# Fitting a nanobody to a mixed surface on a MoaD/ThiS protein

Aromatic rings are best covered by nonpolar side chains, while charged and polar groups need water or a hydrogen-bond partner. A binder has to satisfy both at once on this MoaD/ThiS family protein from a Euryarchaeota archaeon, where phenylalanines and a tyrosine lie among glutamates, threonines and a lysine.

Target sequence: MGMNKLKFTLKLFASFREAFGNSSVEYEMPEGSTAGDLVEEVLTTFPSLERFRGHVVVTINKQSVSPEIKVEEGDEVSILPPVSGG

Starting nanobody (VHH): EVQLQASGGGLVQAGGSLRLSCAASRSIDNILTDGWYRQAPGKQRELVASITGPGNPYYPDSVKGRFAISRDNAENTVYLQMNSLKPEDTAVYYCNTRVVNGSDFWGQGTQVTVSS

A model of the two together, with the target as the first chain:
Amino acid sequence: MGMNKLKFTLKLFASFREAFGNSSVEYEMPEGSTAGDLVEEVLTTFPSLERFRGHVVVTINKQSVSPEIKVEEGDEVSILPPVSGG
Amino acid sequence: EVQLQASGGGLVQAGGSLRLSCAASRSIDNILTDGWYRQAPGKQRELVASITGPGNPYYPDSVKGRFAISRDNAENTVYLQMNSLKPEDTAVYYCNTRVVNGSDFWGQGTQVTVSS
């Protein structure tokens, strides 16, 4: 079964960087994947990050995006944990 | 193709211990996590322990303090030490490795049965 995959740069900060063990990785997802799909996959991969569900900011090419926005081949994607402050 | 082989299940009395092993057929590069999951009849599969590539373990509250996950890189094997077992721990246990490219590798299940 052939499935097209997107490749993009995933940049990781704070607790996300600690979980991955890197500040940046080349990441793959099925074509058509969204920012929300990425967050879901990361949180299911690293249960210690589950506490951030609903509070994560995703940027694509340095622009904050809503969860339904698709990731594209070669994008620079960042996952940012929430800013504390009440 | 990496194959995961889970073993170490069996029948044990409540309060007892078991050690599960998950051996990979070869070394796996770029691991995000290794994990142990369980599924009891009529229930969804649930995580019981995971360990990140860097070696940080995670446990849900239901098993914290009773279960311990570890990885032996030289043997390509991940272990789950299960202590103070309860009848509620009865399930088929599965191991899993997830790598950076989004691929999952799953072992076949090993049955754990805890008698009251």

Every structure and binding outcome here comes from computation rather than experiment. Numbering is sequential along each chain, with no antibody scheme, and residues are the binder's unless marked as the target's. Each design is built on the current lead, initially the starting nanobody, and compared with it.

## 1. L32M/T33P/R98P

In CDR1, L32 rests against target F20, T45 and F46, and T33 against the latter two. R98, in CDR3, hydrogen-bonds to target T44 and T45. The L32M/T33P/R98P variant is a drop, predicted to bind far worse. No reliable complex emerges. Proline cannot replace arginine's hydrogen bonds, and the prolines may also distort both loops.

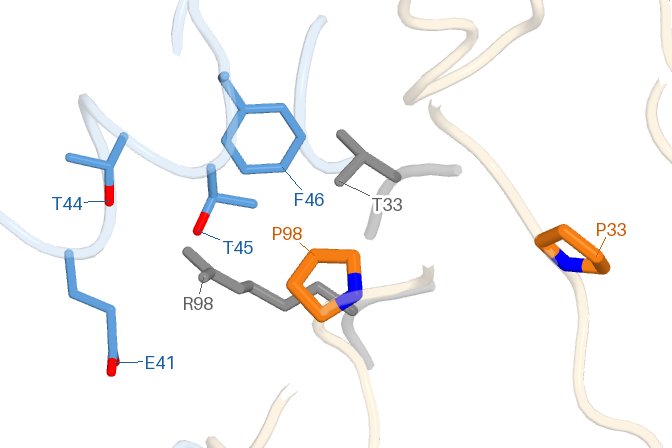
R98P and T33P overlaid on the earlier pose near target E41, T44, T45 and F46, with old side chains gray, new ones orange and target residues blue. In every panel, a dashed line is a polar contact in that particular model; only those that persist from model to model count as bonds in the text.

## 2. V100Y/N101R

The binder is changed by V100Y/N101R in CDR3, where V100 touches target Y27 and N101 touches target E28. What follows for predicted binding is severe impairment, with no trustworthy placement. Aromatic stacking and a salt bridge look possible on paper, but the larger side chains may not fit against this strand.

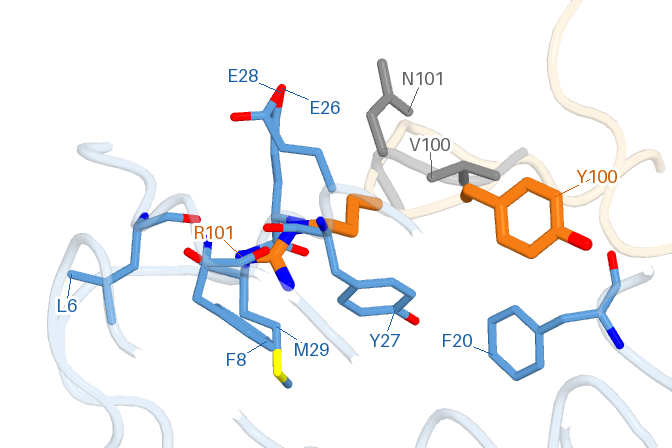
V100Y and N101R overlaid on the earlier pose near target F20, Y27 and E28.

## 3. L32V/N56H

L32 lies on target F20, T45 and F46, while N56 in CDR2 only grazes target E18. When L32V/N56H is applied, contact with the target should weaken sharply. The binding geometry becomes uncertain. Valine may be too short to cover the phenylalanines, though histidine could share the blame.

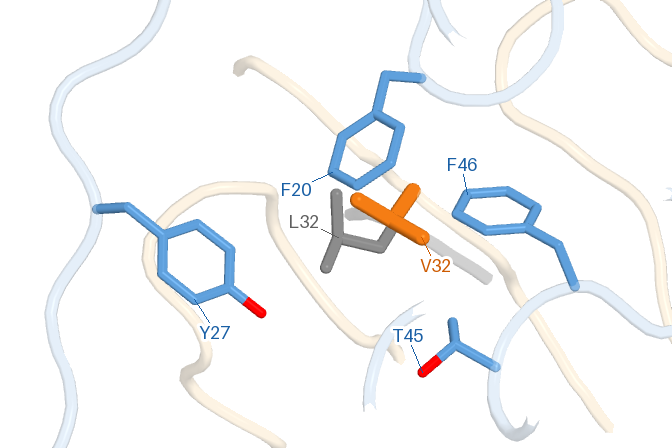
L32V beside target F20, Y27, T45 and F46.

## 4. T33I/P54R/Y58N

T33 touches target T45 and F46. In CDR2, P54 meets target F20 and G21, and Y58 covers target P47 and S48. The T33I/P54R/Y58N variant is expected to bind far worse and is dropped. It finds no convincing fit, plausibly because two rings that cover nonpolar surface give way to polar side chains.

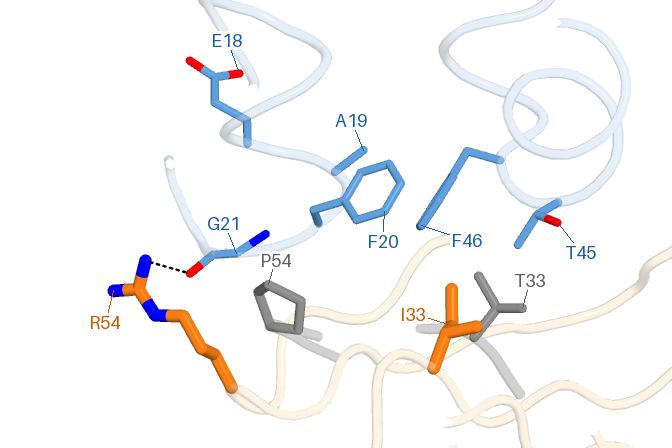
P54R and T33I near target F20, G21, T45 and F46.

## 5. T33A/Y58W/N101S

The binder is changed by T33A/Y58W/N101S. T33 contacts target T45 and F46, Y58 target P47 and S48, and N101 target E28. What follows for predicted binding is enhancement, making this the current lead.

A33 only brushes target T45, while W58 keeps tyrosine's partners. S101 still touches target E28 and adds a backbone hydrogen bond with target K5. That bond may help, as may tryptophan's broader face against the proline, but their effects cannot be separated.

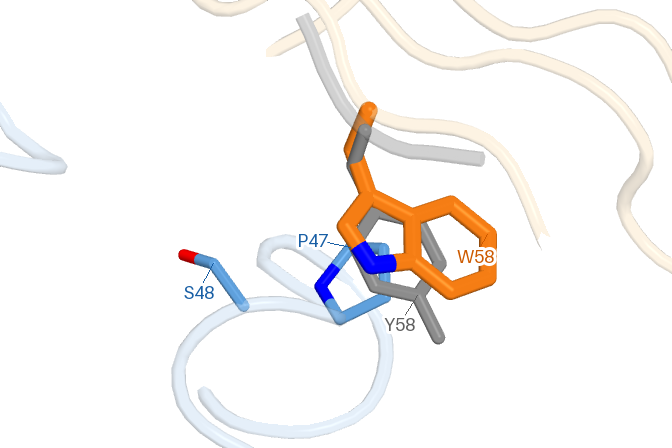
Y58W beside target P47 and S48.

## 6. W58Y/S101H

W58 sits over target P47 and S48, and S101 engages target K5 and E28. When W58Y/S101H is applied, contact with the target should weaken. The modelled arrangement is unreliable. Since the starting design docks with tyrosine at 58, bulky histidine is the likelier reason for that uncertainty.

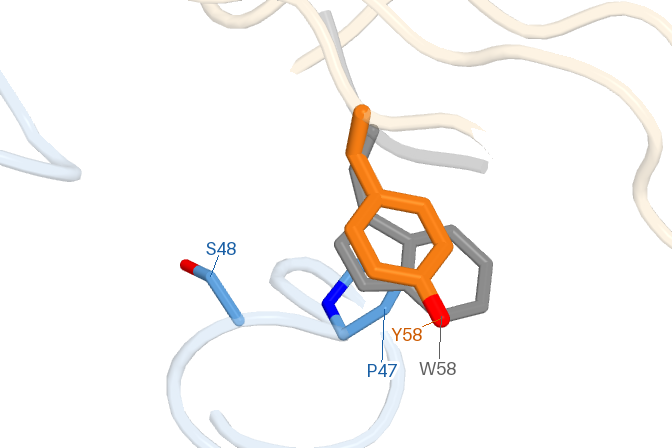
W58Y beside target P47 and S48.

## 7. S50F/T52I/V100Y

In CDR2, S50 skims target T45 and P47 and T52 leans on target F46, while V100 meets target Y27. The S50F/T52I/V100Y variant is a drop, with far poorer predicted binding and no settled orientation. Every substitution adds bulk, so crowding may outweigh any extra hydrophobic contact.

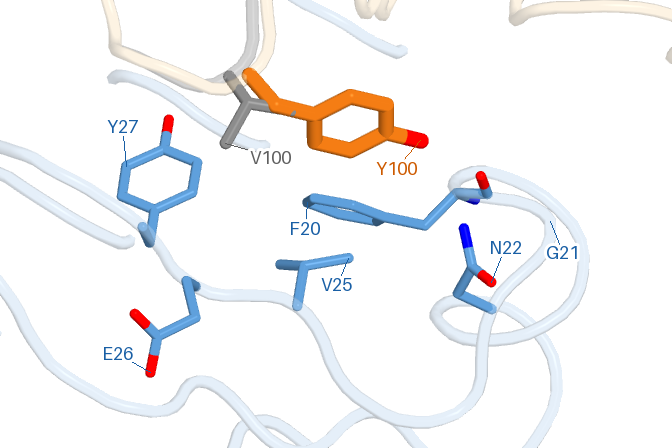
V100Y overlaid on the earlier pose near target F20, E26 and Y27.

## 8. T52F/V100K/S103E

The binder is changed by T52F/V100K/S103E. T52 contacts target F46, V100 contacts target Y27, and S103 in CDR3 lightly touches target K5. What follows for computed binding is heavy impairment, without a credible complex. Any attraction between glutamate and the target's lysine may be overwhelmed by poor fit at 52 and 100.

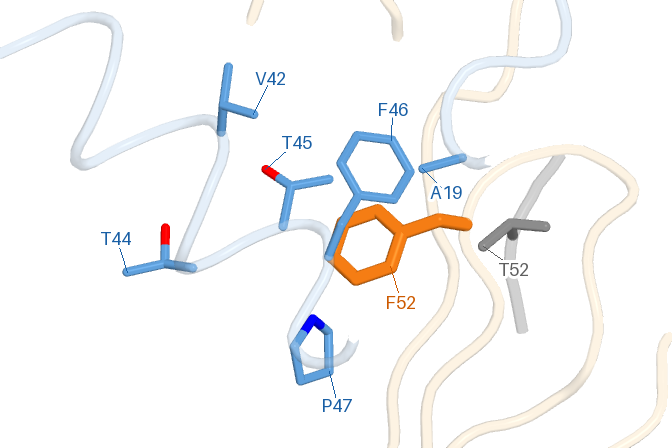
T52F overlaid on the earlier pose near target T45, F46 and P47.

## 9. L32D/W58H/V100Y

L32 covers target F20, T45 and F46, W58 covers target P47 and S48, and V100 adjoins target Y27. When L32D/W58H/V100Y is applied, contact with the target should weaken greatly. No dependable fit is found. Burying aspartate against phenylalanines would be costly, and histidine offers less surface than tryptophan.

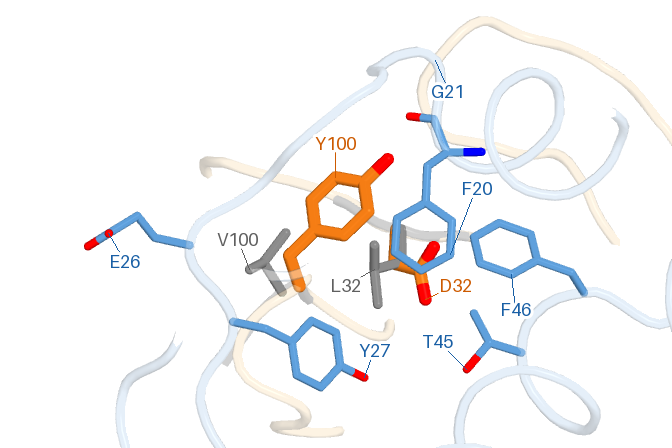
L32D and V100Y overlaid on the earlier pose near target F20, Y27, T45 and F46.

## 10. S50E/V100W/S101D

S50 grazes target T45 and P47, V100 touches target Y27, and S101 meets target K5 and E28. The S50E/V100W/S101D variant is predicted to bind far worse, so it is discarded. Its placement is unresolved. Tryptophan may be too large, and aspartate could be repelled by target E28.

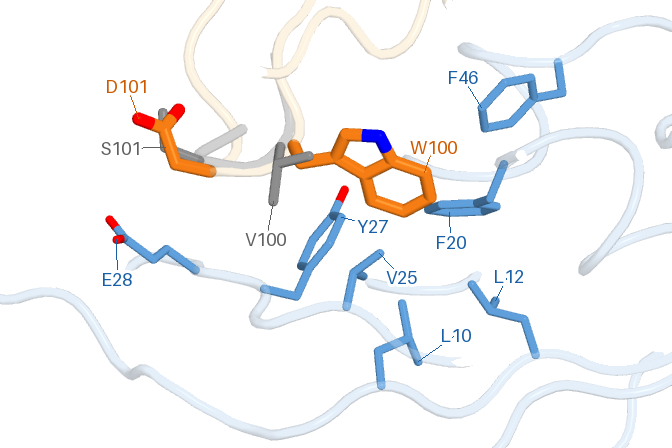
V100W and S101D overlaid on the earlier pose near target F20, Y27 and E28.

## 11. L32I/S50I/T52Y

The binder is changed by L32I/S50I/T52Y. L32 and T52 share target F46, with L32 also reaching target F20 and T45, and S50 skims target T45 and P47. What follows for predicted binding is major impairment, with no clear docking. Isoleucine branches closer to the backbone than leucine and the other substitutions add volume, so shape is a likely problem.

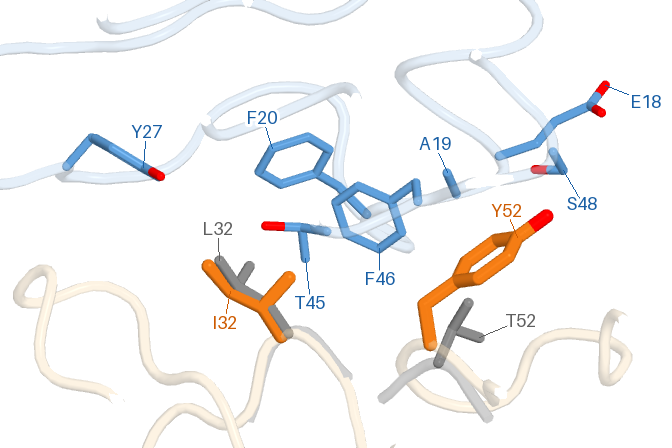
L32I and T52Y overlaid on the earlier pose near target F20, T45 and F46.

## 12. T52R/P54L/R98Y

T52 touches target F46, P54 touches target F20, and R98 hydrogen-bonds to target T44 and T45. When T52R/P54L/R98Y is applied, contact with the target should weaken drastically. The resulting complex is doubtful. Tyrosine probably cannot reproduce arginine's bonds, and CDR2 loses a proline that may hold its shape.

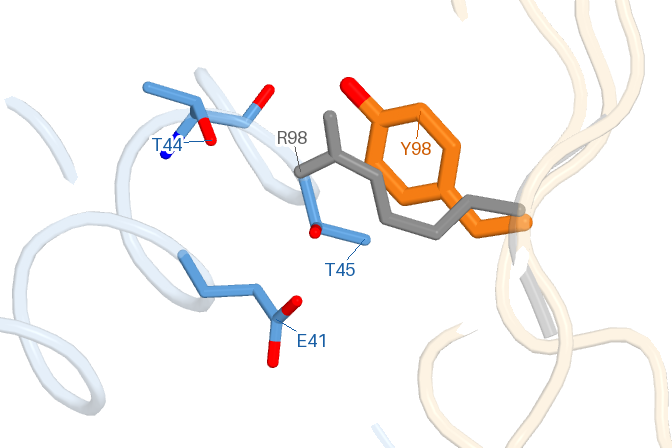
R98Y overlaid on the earlier pose near target E41, T44 and T45.

## 13. V100T/G102S

V100 rests on target Y27, and G102 in CDR3 makes only faint contact with target E41. The V100T/G102S variant is a keeper, predicted to bind far better, and becomes the current lead.

T100 retains target Y27 and forms a backbone-to-backbone hydrogen bond with target E28. S102 hydrogen-bonds to that same residue's backbone and to target E41, and L32 now reaches target Y27. Threonine has nearly valine's shape, so the pair probably preserves the fit while letting CDR3 pair with the target strand.

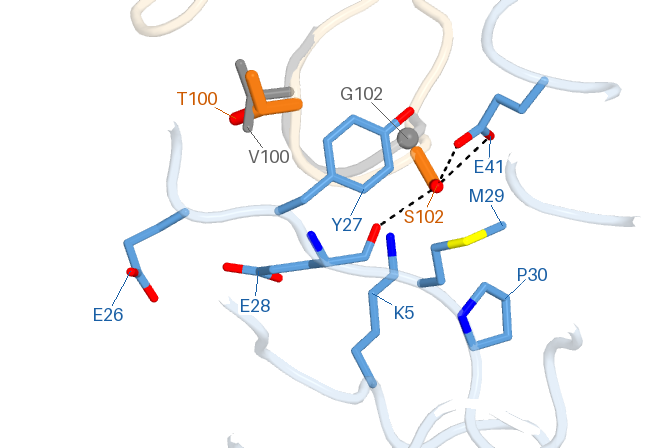
V100T and G102S near target Y27, E28 and E41.

## 14. L32Y/S102N

The binder is changed by L32Y/S102N. L32 contacts target F20, Y27, T45 and F46, and S102 bonds to target E41 and the E28 backbone. What follows for modelled binding is steep impairment, with no reliable orientation. Tyrosine may overfill leucine's space among the rings, and asparagine may not match serine's bonding geometry.

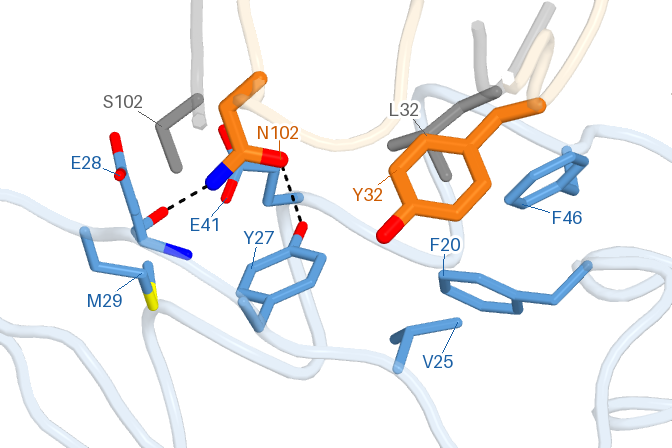
L32Y and S102N near target F20, Y27, E28, E41 and F46.

## 15. W58Y/S101N

W58 lies against target P47 and S48, while S101 touches target E28 and has a backbone hydrogen bond with target K5. When W58Y/S101N is applied, restoring both starting residues, contact with the target should weaken.

Y58 and N101 keep all those interactions, so the contacts do not explain the loss. The result does suggest that tryptophan, serine or both contributed in design 5.

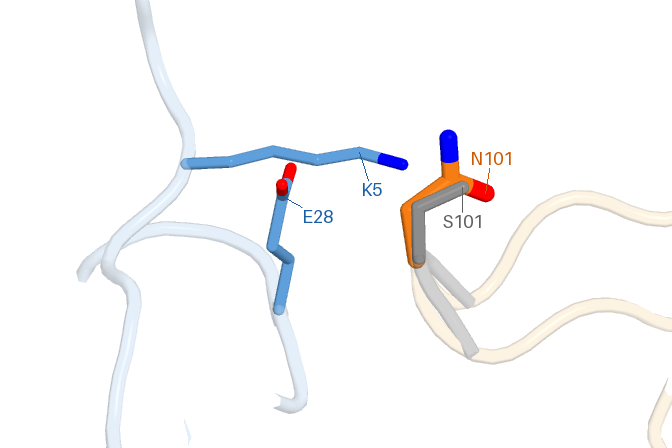
S101N beside target K5 and E28.

## 16. A33T/S101T/S102L

A33 brushes target T45, S101 engages target K5 and E28, and S102 bonds to target E28 and E41. The A33T/S101T/S102L variant shows no real gain or loss in predicted binding, and the current lead stays.

T33 regains fuller contact with target T45 and F46. T101 keeps target E28 but loses the hydrogen bond to target K5, and L32 leaves target Y27. L102 gives up serine's bonds to lie against target K5, E28, M29 and P30. Added packing appears to offset lost hydrogen bonding.

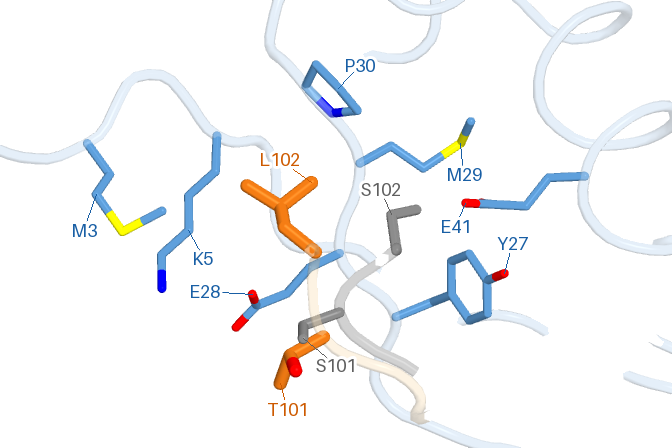
S102L and S101T near target K5, E28, M29 and P30.

## 17. R98H/T100Y/S102M

The binder is changed by R98H/T100Y/S102M. R98 bonds to target T44, T45 and the E41 backbone, T100 engages target Y27 and E28, and S102 bonds to target E28 and E41. What follows for predicted binding is severe impairment, without a plausible complex. Because leucine is tolerated at 102, histidine's short reach and tyrosine's bulk are likelier causes than methionine.

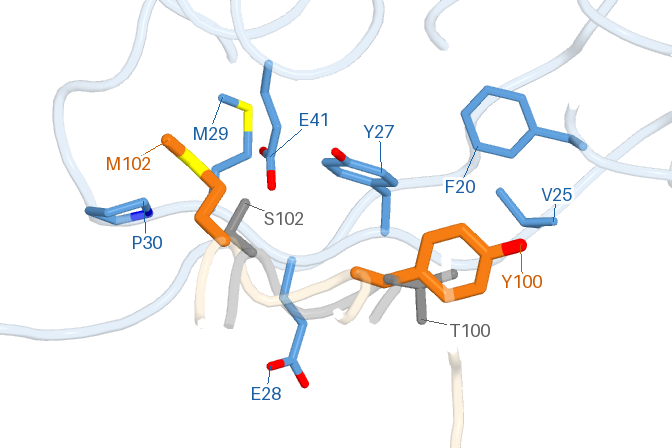
S102M and T100Y near target Y27, E28, M29 and E41.

## 18. I31V/G53A/N56D

I31 in CDR1 and G53 in CDR2 have no steady target contact, and N56 grazes target E18. When I31V/G53A/N56D is applied, contact with the target should strengthen, and all three substitutions are carried forward.

V31 still has no lasting contact, A53 just reaches target F20, and D56 grazes target E18. L32 loses target Y27, and R98 loses its bond to target T44. These contacts do not explain the gain, though alanine may stiffen CDR2.

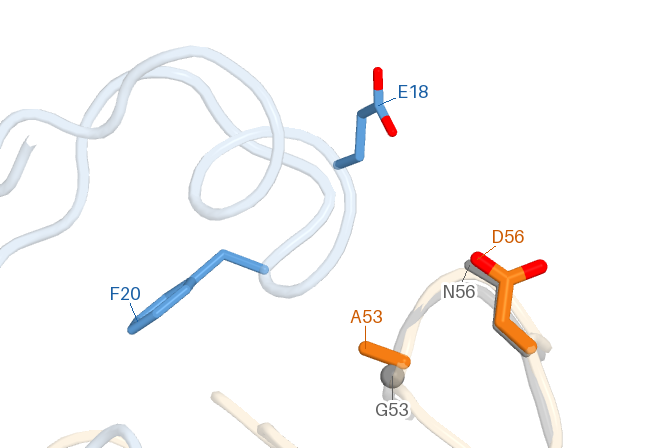
N56D and G53A near target E18 and F20.

## What this target wants

Design 18 is the best overall, with a confidently modelled interface and far better predicted binding than the start. It carries I31V/T33A/G53A/N56D/Y58W/V100T/N101S/G102S.

Final sequence: EVQLQASGGGLVQAGGSLRLSCAASRSIDNVLADGWYRQAPGKQRELVASITAPGDPWYPDSVKGRFAISRDNAENTVYLQMNSLKPEDTAVYYCNTRVTSSSDFWGQGTQVTVSS

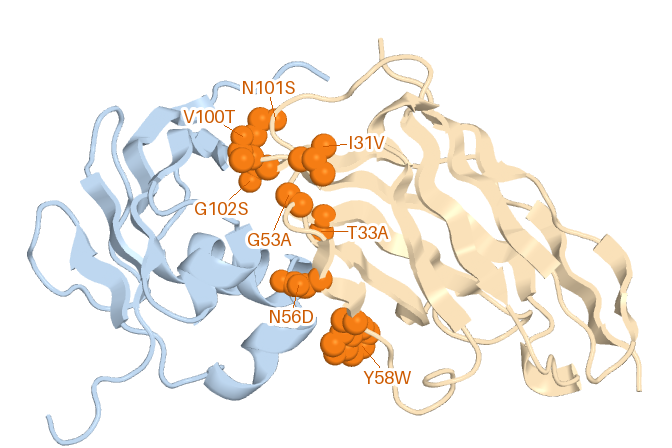
The final complex, with the target pale blue, the binder pale orange and side chains that differ from the start as orange spheres.

The predictions favor a closely fitted cover for the target's nonpolar patch. That means leucine at 32 against target F20 and F46, compact threonine at 52 against target F46, and proline at 54 over target A19, F20 and G21. Target P47 takes framework L47 and a broad aromatic at 58, preferably tryptophan.

In CDR3, they favor arginine at 98 to hydrogen-bond with target T45, then small hydroxyl-bearing residues. T100 touches target Y27, T100 and S102 pair with the backbone of target E28, S102 also bonds to target E41, and S101 and S103 bond to target K5. Position 102 can also accommodate leucine, at least alongside threonines at 33 and 101.

Designs that enlarge 50, 52 or 100, or replace L32, P54 or R98, all fare much worse in the predictions. Each carries several substitutions, so these are patterns rather than verdicts on single residues. The models favor keeping those anchors, avoiding added bulk at the tight positions, and using small side chains that let CDR3 lie against the target's strand.